Engineer: The target is a DUF2147 domain-containing protein from Chloropicon.

Target sequence: MLLATARTRLQQQHDDALVVRPGSIEGVWVPPDEESRVTIRRDGSGRFFGHISWLKDTSRAGQLDFRNPRRELRDRKLLGLPILVDFREDAGRRGRAKSLESGKIYDPARGWSVRGKLLLNEETDELRVEGWVGLGPLRVSRSYTWSRFKRTTKD

Starting minibinder: MYRINPLSGDDGNFYVLNPEEARRMSDSFLRNAIAGVRKALREDYGGLVPPLFDSREEVRAYLEKQLEVLEEELERRQ

Predicted complex (target, then binder):
Amino acid sequence: MLLATARTRLQQQHDDALVVRPGSIEGVWVPPDEESRVTIRRDGSGRFFGHISWLKDTSRAGQLDFRNPRRELRDRKLLGLPILVDFREDAGRRGRAKSLESGKIYDPARGWSVRGKLLLNEETDELRVEGWVGLGPLRVSRSYTWSRFKRTTKD
Amino acid sequence: MYRINPLSGDDGNFYVLNPEEARRMSDSFLRNAIAGVRKALREDYGGLVPPLFDSREEVRAYLEKQLEVLEEELERRQ
Repeated sequence: MLLATARTRLQQQHDDALVVRPGSIEGVWVPPDEESRVTIRRDGSGRFFGHISWLKDTSRAGQLDFRNPRRELRDRKLLGLPILVDFREDAGRRGRAKSLESGKIYDPARGWSVRGKLLLNEETDELRVEGWVGLGPLRVSRSYTWSRFKRTTKD
Repeated sequence: MYRINPLSGDDGNFYVLNPEEARRMSDSFLRNAIAGVRKALREDYGGLVPPLFDSREEVRAYLEKQLEVLEEELERRQ
């Protein structure tokens, strides 16, 4: 009990500290349907990862990644699931991660992954999430805009 | 309904190849692209729904739109 609770509280404390960091791709983000929140962090190697850190429908807290094409991964919980993996800063931009490239985006609702990039719009503080896939001779891309989650005060 | 999908929703924007990009293709690449798209349409993309798409109908509509742009450029070169 205490060990599981301590890990959960430590993770939540870290996520909360990221909520008020405008101007960085790190933080808590809200996809367009607002059914989840995704926390993006830089790891010790300088690579960026994002995981589902909140689900609007709390009855789904124990829901699993059951559409994953790999049977051995289907017992992973959606809460905590990595969906943005291994994004890298542009080689020409040091210390200011406004654009992250060559990472993987996983969609647990459909069980597929695509390569993609993340672009911070500093004027609007919005994150453009762009994925692409090959389709015959064409390269198809699609993009979405995620809003930064901002903890509201008591009002 | 199951809605945990960070790439889902009506506000997703597909990039559609524009005529300027088609004009920059070599003749051989343009002809190969047209042939490949026509083959994909004939075969209904093997009955698959690739990543980023929600249905086979969406794949077909996208391919038809792209074919139109490519064929217009080929016609322009003649």

Every structure and binding effect here is a computed estimate that experiments would have to confirm.

What happens with Phe29Tyr and Asp54Leu in the binder?

Analyst: The mutant scores below the starting template and cannot be placed reliably. Phe29, in helix 2, only grazes target Pro137, while loop residue Asp54 forms a salt bridge with target Arg110. Leucine cannot supply that charge, a plausible cause, though the edits aren't separated.

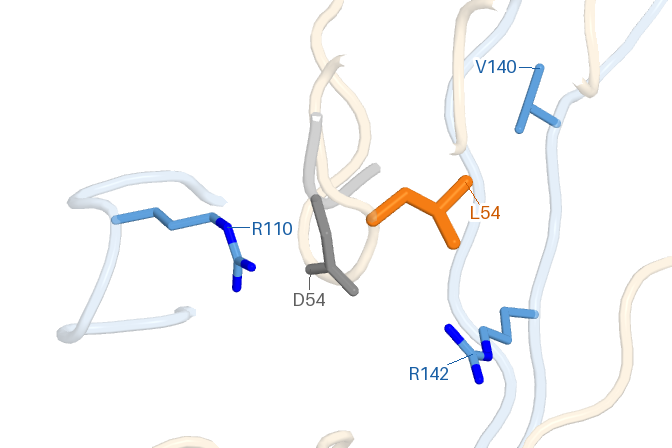
Asp54Leu near target Arg110, Val140 and Arg142, with the old side chain gray, the new one orange and target residues blue. Dashes in these pictures mark polar contacts in a single prediction; the discussion ignores those that don't recur across predictions.

Engineer: What about Tyr2Leu with Glu58Asp?

Analyst: They are predicted to be neutral, so the template stays. Position 2, in the N-terminal loop, trades target Arg60 for Ala109. In helix 3, the shorter aspartate loses Glu58's salt bridge to target Arg142, suggesting that bridge is dispensable here.

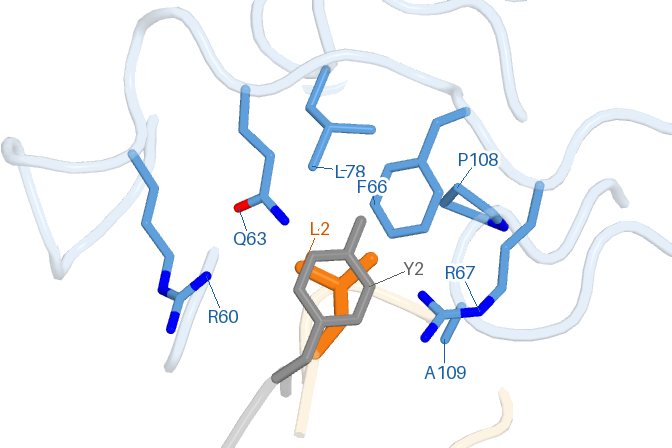
Tyr2Leu with target Arg60, Pro108 and Ala109.

Engineer: And Gly12Arg with Tyr45Phe?

Analyst: The mutant scores level with the template and is set aside. Both sit in loops. Arg12 lies against target Arg142 and Tyr144, which glycine only brushes, but brings positive charge near Arg110 and Arg142. Phe45 loosens tyrosine's contact with target Leu135. Gains and costs may cancel.

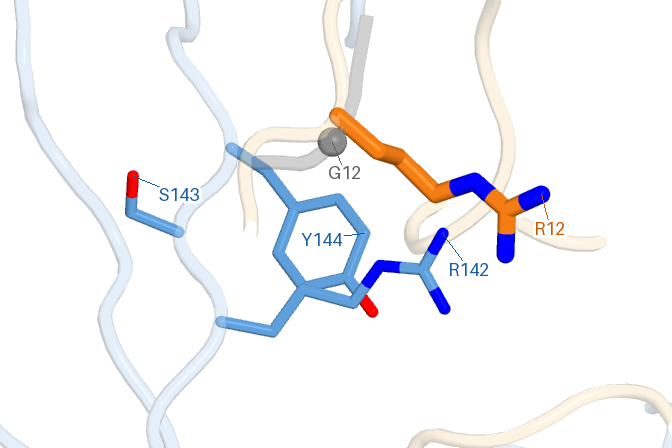
Gly12Arg beside target Arg142, Ser143 and Tyr144.

Engineer: How do Leu7Met and Gln66Asn fare?

Analyst: They make no appreciable difference, and neither is kept. In the N-terminal loop, methionine retains leucine's contacts with target Trp112 and Tyr144 but loses Ile105. In helix 3, the shorter Asn66 still reaches target Leu138.

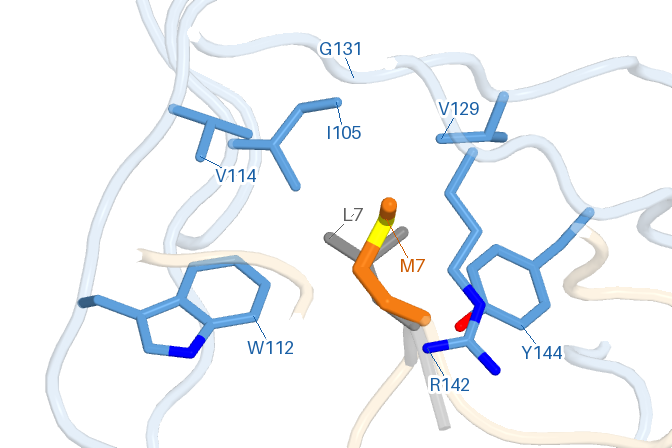
Leu7Met among target Ile105, Trp112 and Tyr144.

Engineer: What of Gly12Ile, Tyr15Arg and Gly36Ala?

Analyst: The calculation is indifferent, leaving the template unchanged. Ile12 adds contact with target Arg142, while Ala36 in helix 2 only skims Gly136 and Pro137. Loop residue 15 loses side-chain contact with target Ser141 but keeps their backbone hydrogen bond, which needs no particular side chain.

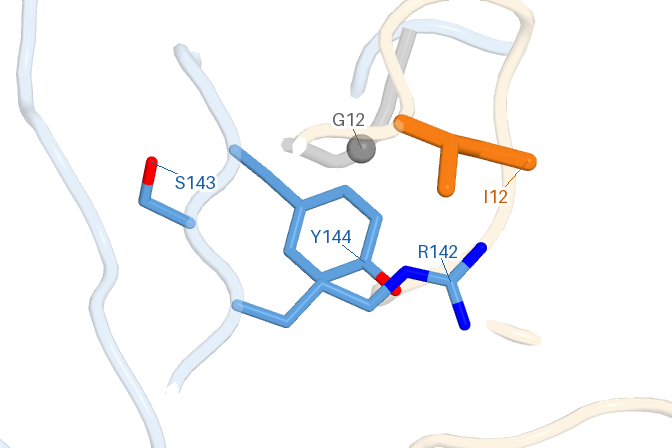
Gly12Ile next to target Arg142, Ser143 and Tyr144.

Engineer: What do Pro6Leu and Leu7Phe do?

Analyst: The pair is predicted to be beneficial and enters the template. Leu6 keeps proline's contact with target Ile83 and exchanges Trp146 for Pro31 and Pro108. Phe7 retains target Ile105, Trp112 and Tyr144 and adds Asp107 and Trp146. Larger nonpolar side chains probably fill this aromatic-rich patch better.

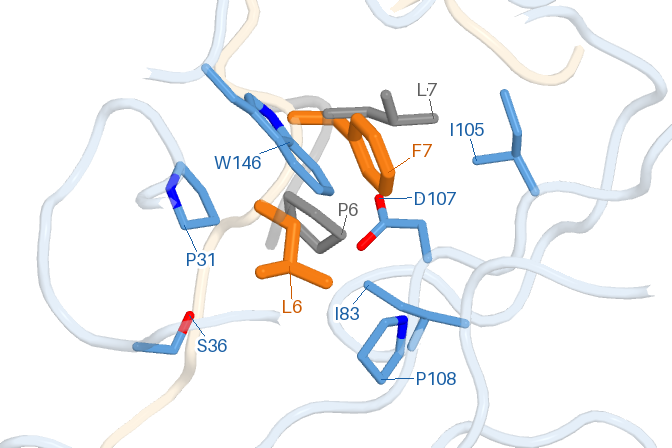
Pro6Leu and Leu7Phe with target Pro31, Ile83, Ile105, Pro108 and Trp146.

Engineer: How about Phe14Ile with Tyr62Trp?

Analyst: This comes out neutral and isn't carried forward. Loop residue 14 still meets target Val140 and Arg142. Trp62 in helix 3 adds target Leu138 to tyrosine's Leu135 and Val140, but binder Val37 loses Leu138, so contact seems merely redistributed.

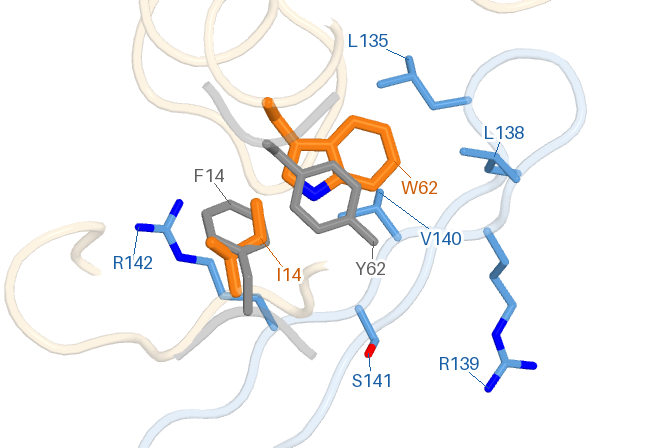
Tyr62Trp and Phe14Ile near target Leu135, Leu138, Val140 and Arg142.

Engineer: And Leu6Gln, Phe7Tyr and Phe53Tyr?

Analyst: The mutant scores far below the template, with no dependable binding mode. Each edit adds a polar group at a largely nonpolar contact: Leu6 by target Ile83, Phe7 by Ile105 and Trp112, and loop residue Phe53 by Leu135 and Val140. Burying those groups may be costly.

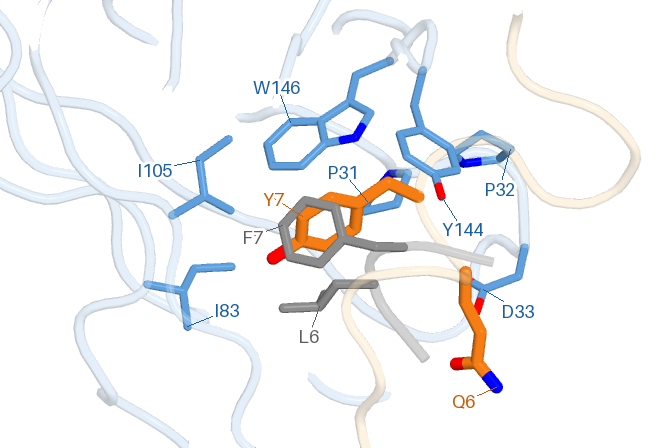
Phe7Tyr and Leu6Gln near target Pro31, Ile83, Ile105 and Trp146.

Engineer: What follows from Tyr2Ile, Asn5Leu and Tyr15Arg?

Analyst: The calculation favors them, and all join the template. Ile2 grazes target Arg60, where tyrosine had drifted out of contact. Leu5 gives up asparagine's hydrogen bond to target Arg110, while positions 5 and 15 keep backbone bonds to Asp33 and Ser141. Binder Ile4 and Leu6 newly reach target Glu35 and Ile52, respectively, so the loop may sit better.

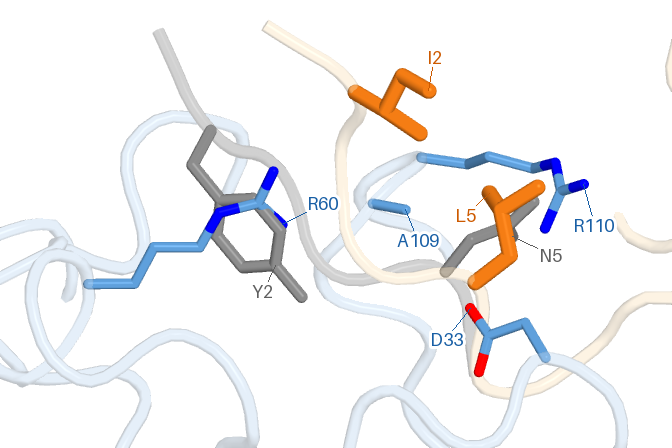
Tyr2Ile and Asn5Leu near target Asp33, Arg60 and Arg110, with the old binder laid onto the new pose.

Engineer: What about Ile2Ser, Ile4Ser, Leu5Tyr and Asp11Tyr?

Analyst: This mutant scores above the template and replaces it. Ser2 and Ser4 hydrogen-bond to target Arg67 and Asp107, respectively. Tyr5 takes over target Leu55 from Ile4, adds Arg60 and Leu78, and moves its backbone bond from Asp33 to Ser36. Tyr11 rests on target Pro32 and Asp33, where aspartate had no lasting partner. Small polar groups and broad rings seem to suit this mixed surface, though no single edit can be credited.

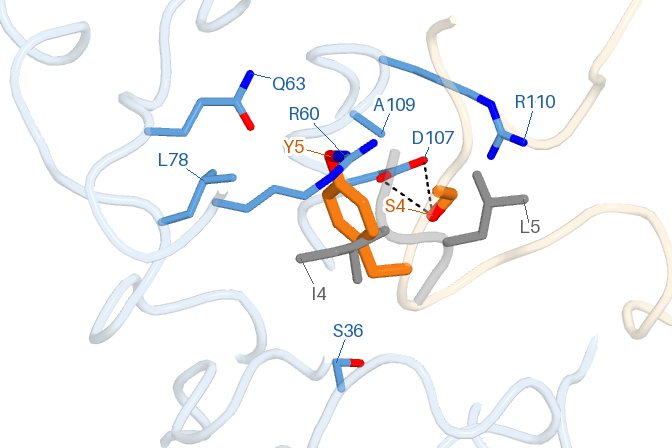
Leu5Tyr and Ile4Ser with target Ser36, Arg60, Leu78 and Asp107.

Engineer: How do Leu52Glu and Glu58Tyr compare?

Analyst: They are strongly disfavored, and the complex becomes uncertain. Loop residue Leu52 nestles against target Trp112, Val114, Trp132 and Arg142, a mostly nonpolar site where a carboxylate would be poorly solvated. Tyr58 forfeits the Arg142 salt bridge, but that loss was tolerated earlier, making Glu52 the likelier cause.

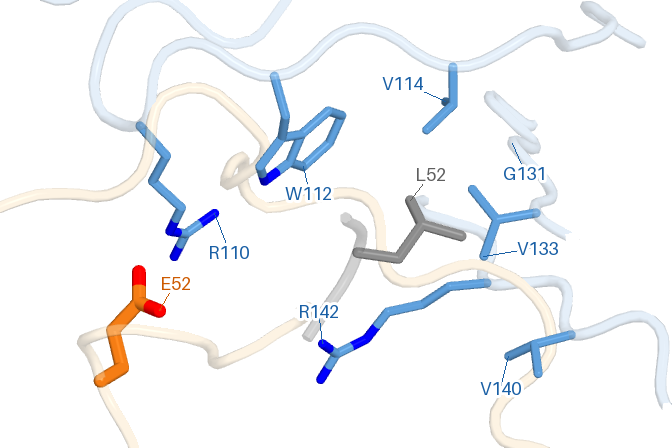
Leu52Glu near target Trp112, Val114 and Arg142, with the mutant laid onto the earlier design's pose.

Engineer: And Leu6Ala, Leu52Ala and Asp54Asn?

Analyst: These are predicted to be highly deleterious, leaving no trustworthy placement. Alanine probably leaves gaps where Leu6 meets target Ile52, Ile83 and Pro108, and where Leu52 meets Trp112 and Val114. Asn54 also removes the charge paired with target Arg110. Their shares are unresolved.

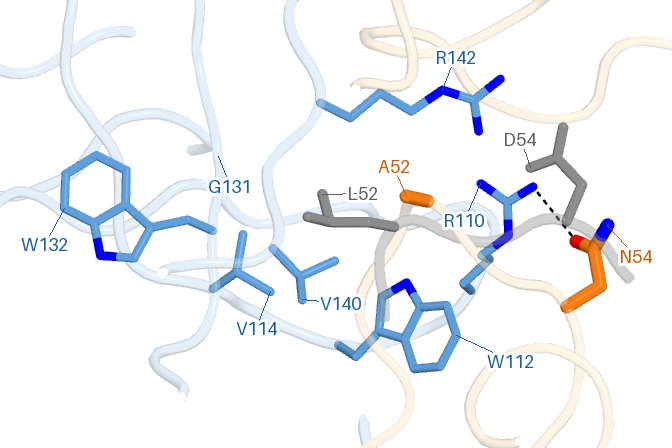
Leu52Ala and Asp54Asn near target Arg110, Trp112 and Val114.

Engineer: What do Ser8Asn and Asn13Thr give?

Analyst: A favored mutant, which becomes the template. In the N-terminal loop, Asn8 hydrogen-bonds to target Asp33, which serine hardly reaches. Thr13 keeps the backbone bond to target Ser143, and its branched side chain may favor the extended shape needed beside that strand.

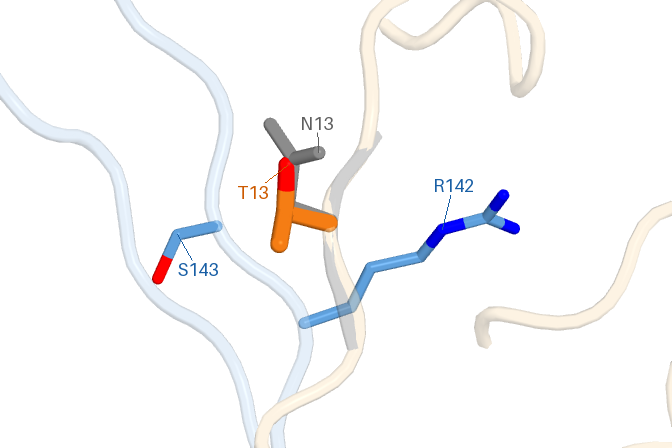
Asn13Thr beside target Arg142 and Ser143.

Engineer: What about Asn8His, Phe53Tyr and Gln66His?

Analyst: The mutant falls far below the template. His8 loses the bond to target Asp33, and His66 loses contact with Leu138. Tyr53 still meets target Val140, so its contacts reveal no defect, although both mutants containing it fare badly.

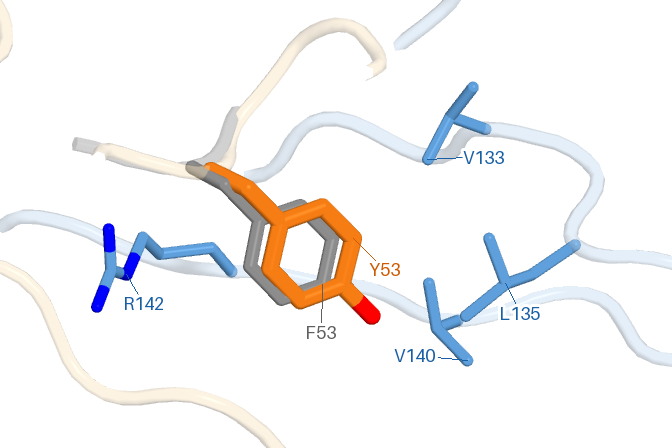
Phe53Tyr with target Val133, Leu135, Val140 and Arg142.

Engineer: And Asp10Glu, Glu21Gln and Glu43Gln?

Analyst: They are predicted to be neutral and aren't adopted. These positions, in the N-terminal loop, helix 1 and helix 2, make no persistent target contact before or after, which probably explains the tolerance.

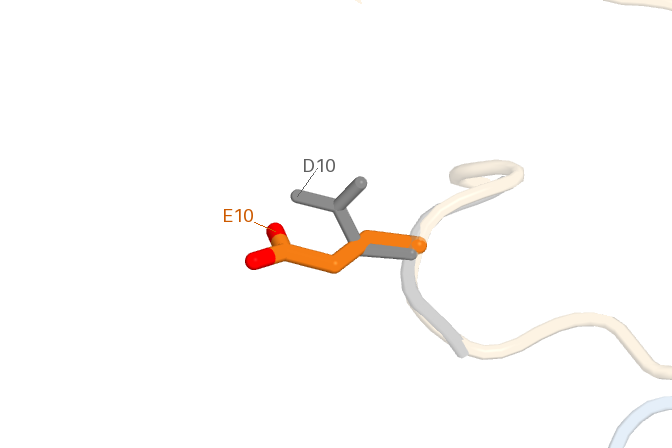
Asp10Glu, with no target residue close enough to draw.

Engineer: How do Ser4Asp, Asn8Pro, Ala33Met and Glu58Met fare?

Analyst: They are disfavored. Met33 in helix 2 makes fuller contact than alanine with target Pro137 and Leu138, but the other edits remove links to target Asp107, Asp33 and Arg142. The binder shifts, and its Tyr5 leaves target Ser36, Leu55 and Arg60. Repulsion between Asp4 and target Asp107 may contribute.

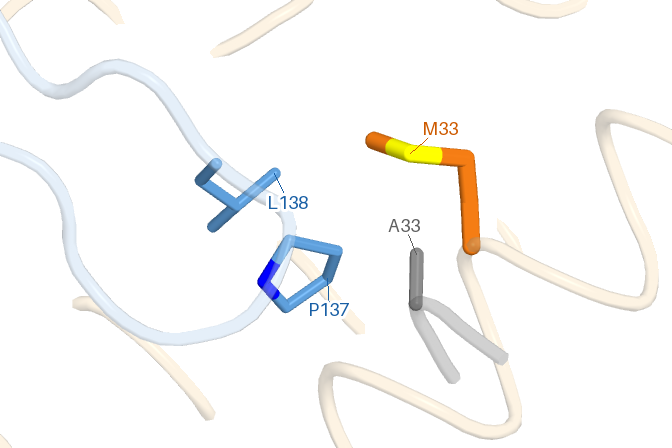
Ala33Met beside target Pro137 and Leu138.

Engineer: What happens with Ser2Tyr, Phe7Leu and Thr13Asn?

Analyst: The calculation disfavors them heavily. Tyr2 gains contact with target Arg67, and Asn13 preserves the backbone bond to Ser143. Leu7 keeps target Trp112 and Tyr144 but loses Ile105, Asp107 and Trp146. Underfilling that site is a plausible explanation, though it isn't isolated.

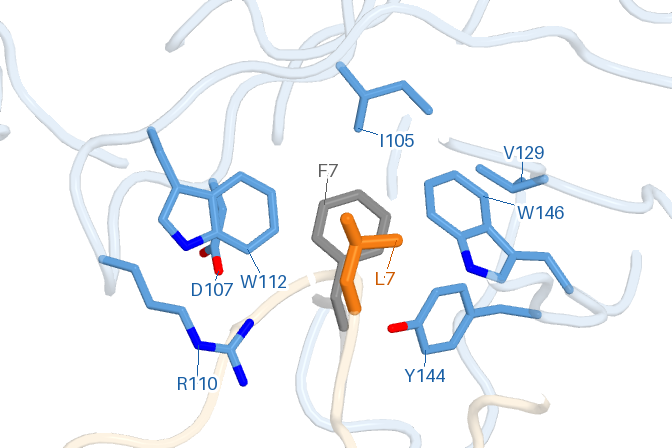
Phe7Leu among target Ile105, Asp107, Trp112, Tyr144 and Trp146.

Engineer: And Ser4Asp, Pro51Gly and Tyr62Trp?

Analyst: This scores far below the template. Asp4 again loses the bond to target Asp107. Gly51 surrenders most of proline's contact with target Trp112 and Val114 and probably loosens its loop. Trp62, tolerated earlier, keeps target Leu135 and Val140. The binder shifts, pulling its Tyr5 from target Ser36, Pro108 and Ala109.

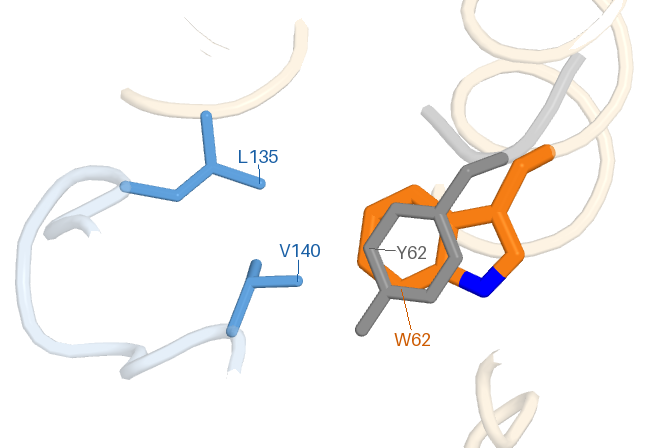
Tyr62Trp near target Leu135 and Val140, with the old binder laid onto the new pose.

Engineer: Which design is best overall?

Analyst: The template established by Ser8Asn and Asn13Thr. It scores far above the start, with a confidently predicted interface. It carries Tyr2Ser, Ile4Ser, Asn5Tyr, Pro6Leu, Leu7Phe, Ser8Asn, Asp11Tyr, Asn13Thr and Tyr15Arg.

Final sequence: MSRSYLFNGDYGTFRVLNPEEARRMSDSFLRNAIAGVRKALREDYGGLVPPLFDSREEVRAYLEKQLEVLEEELERRQ

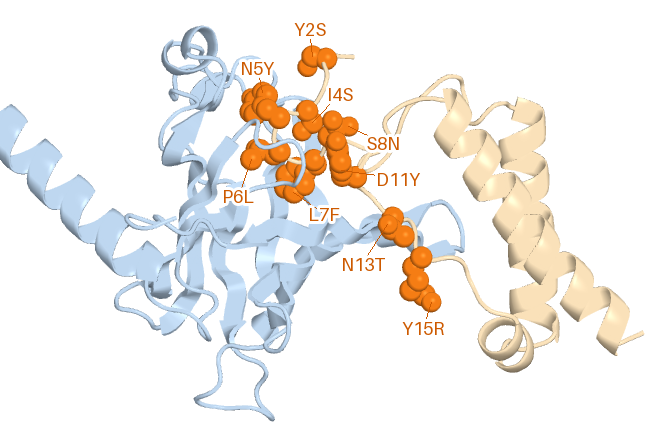
The whole final complex, with the target pale blue, the binder pale orange and side chains that differ from the start as orange spheres.

Engineer: So what does this target want from a binder?

Analyst: The predictions favor substantial nonpolar side chains at its hydrophobic patches: binder Leu6 against target Ile52 and Ile83, Phe7 among Ile105, Trp112, Tyr144 and Trp146, and Pro51 and Leu52 over Trp112 and Val114. Binder Phe14, Phe53 and Tyr62 cover target Val140, though isoleucine at 14 and tryptophan at 62 appear acceptable.

Around these, they favor rings at binder positions 5 and 11, uncharged hydrogen-bond donors at 4 and 8 facing target Asp107 and Asp33, and an acid at 54 facing Arg110. Binder positions 13 and 15 pair through their backbones with target Ser143 and Ser141.

They argue against shrinking binder positions 6, 7, 51 or 52, adding polarity at 6, 7, 52 or 53, placing an acid at 4, or removing the charge at 54. Since the edits come in groups, each individual preference remains an inference.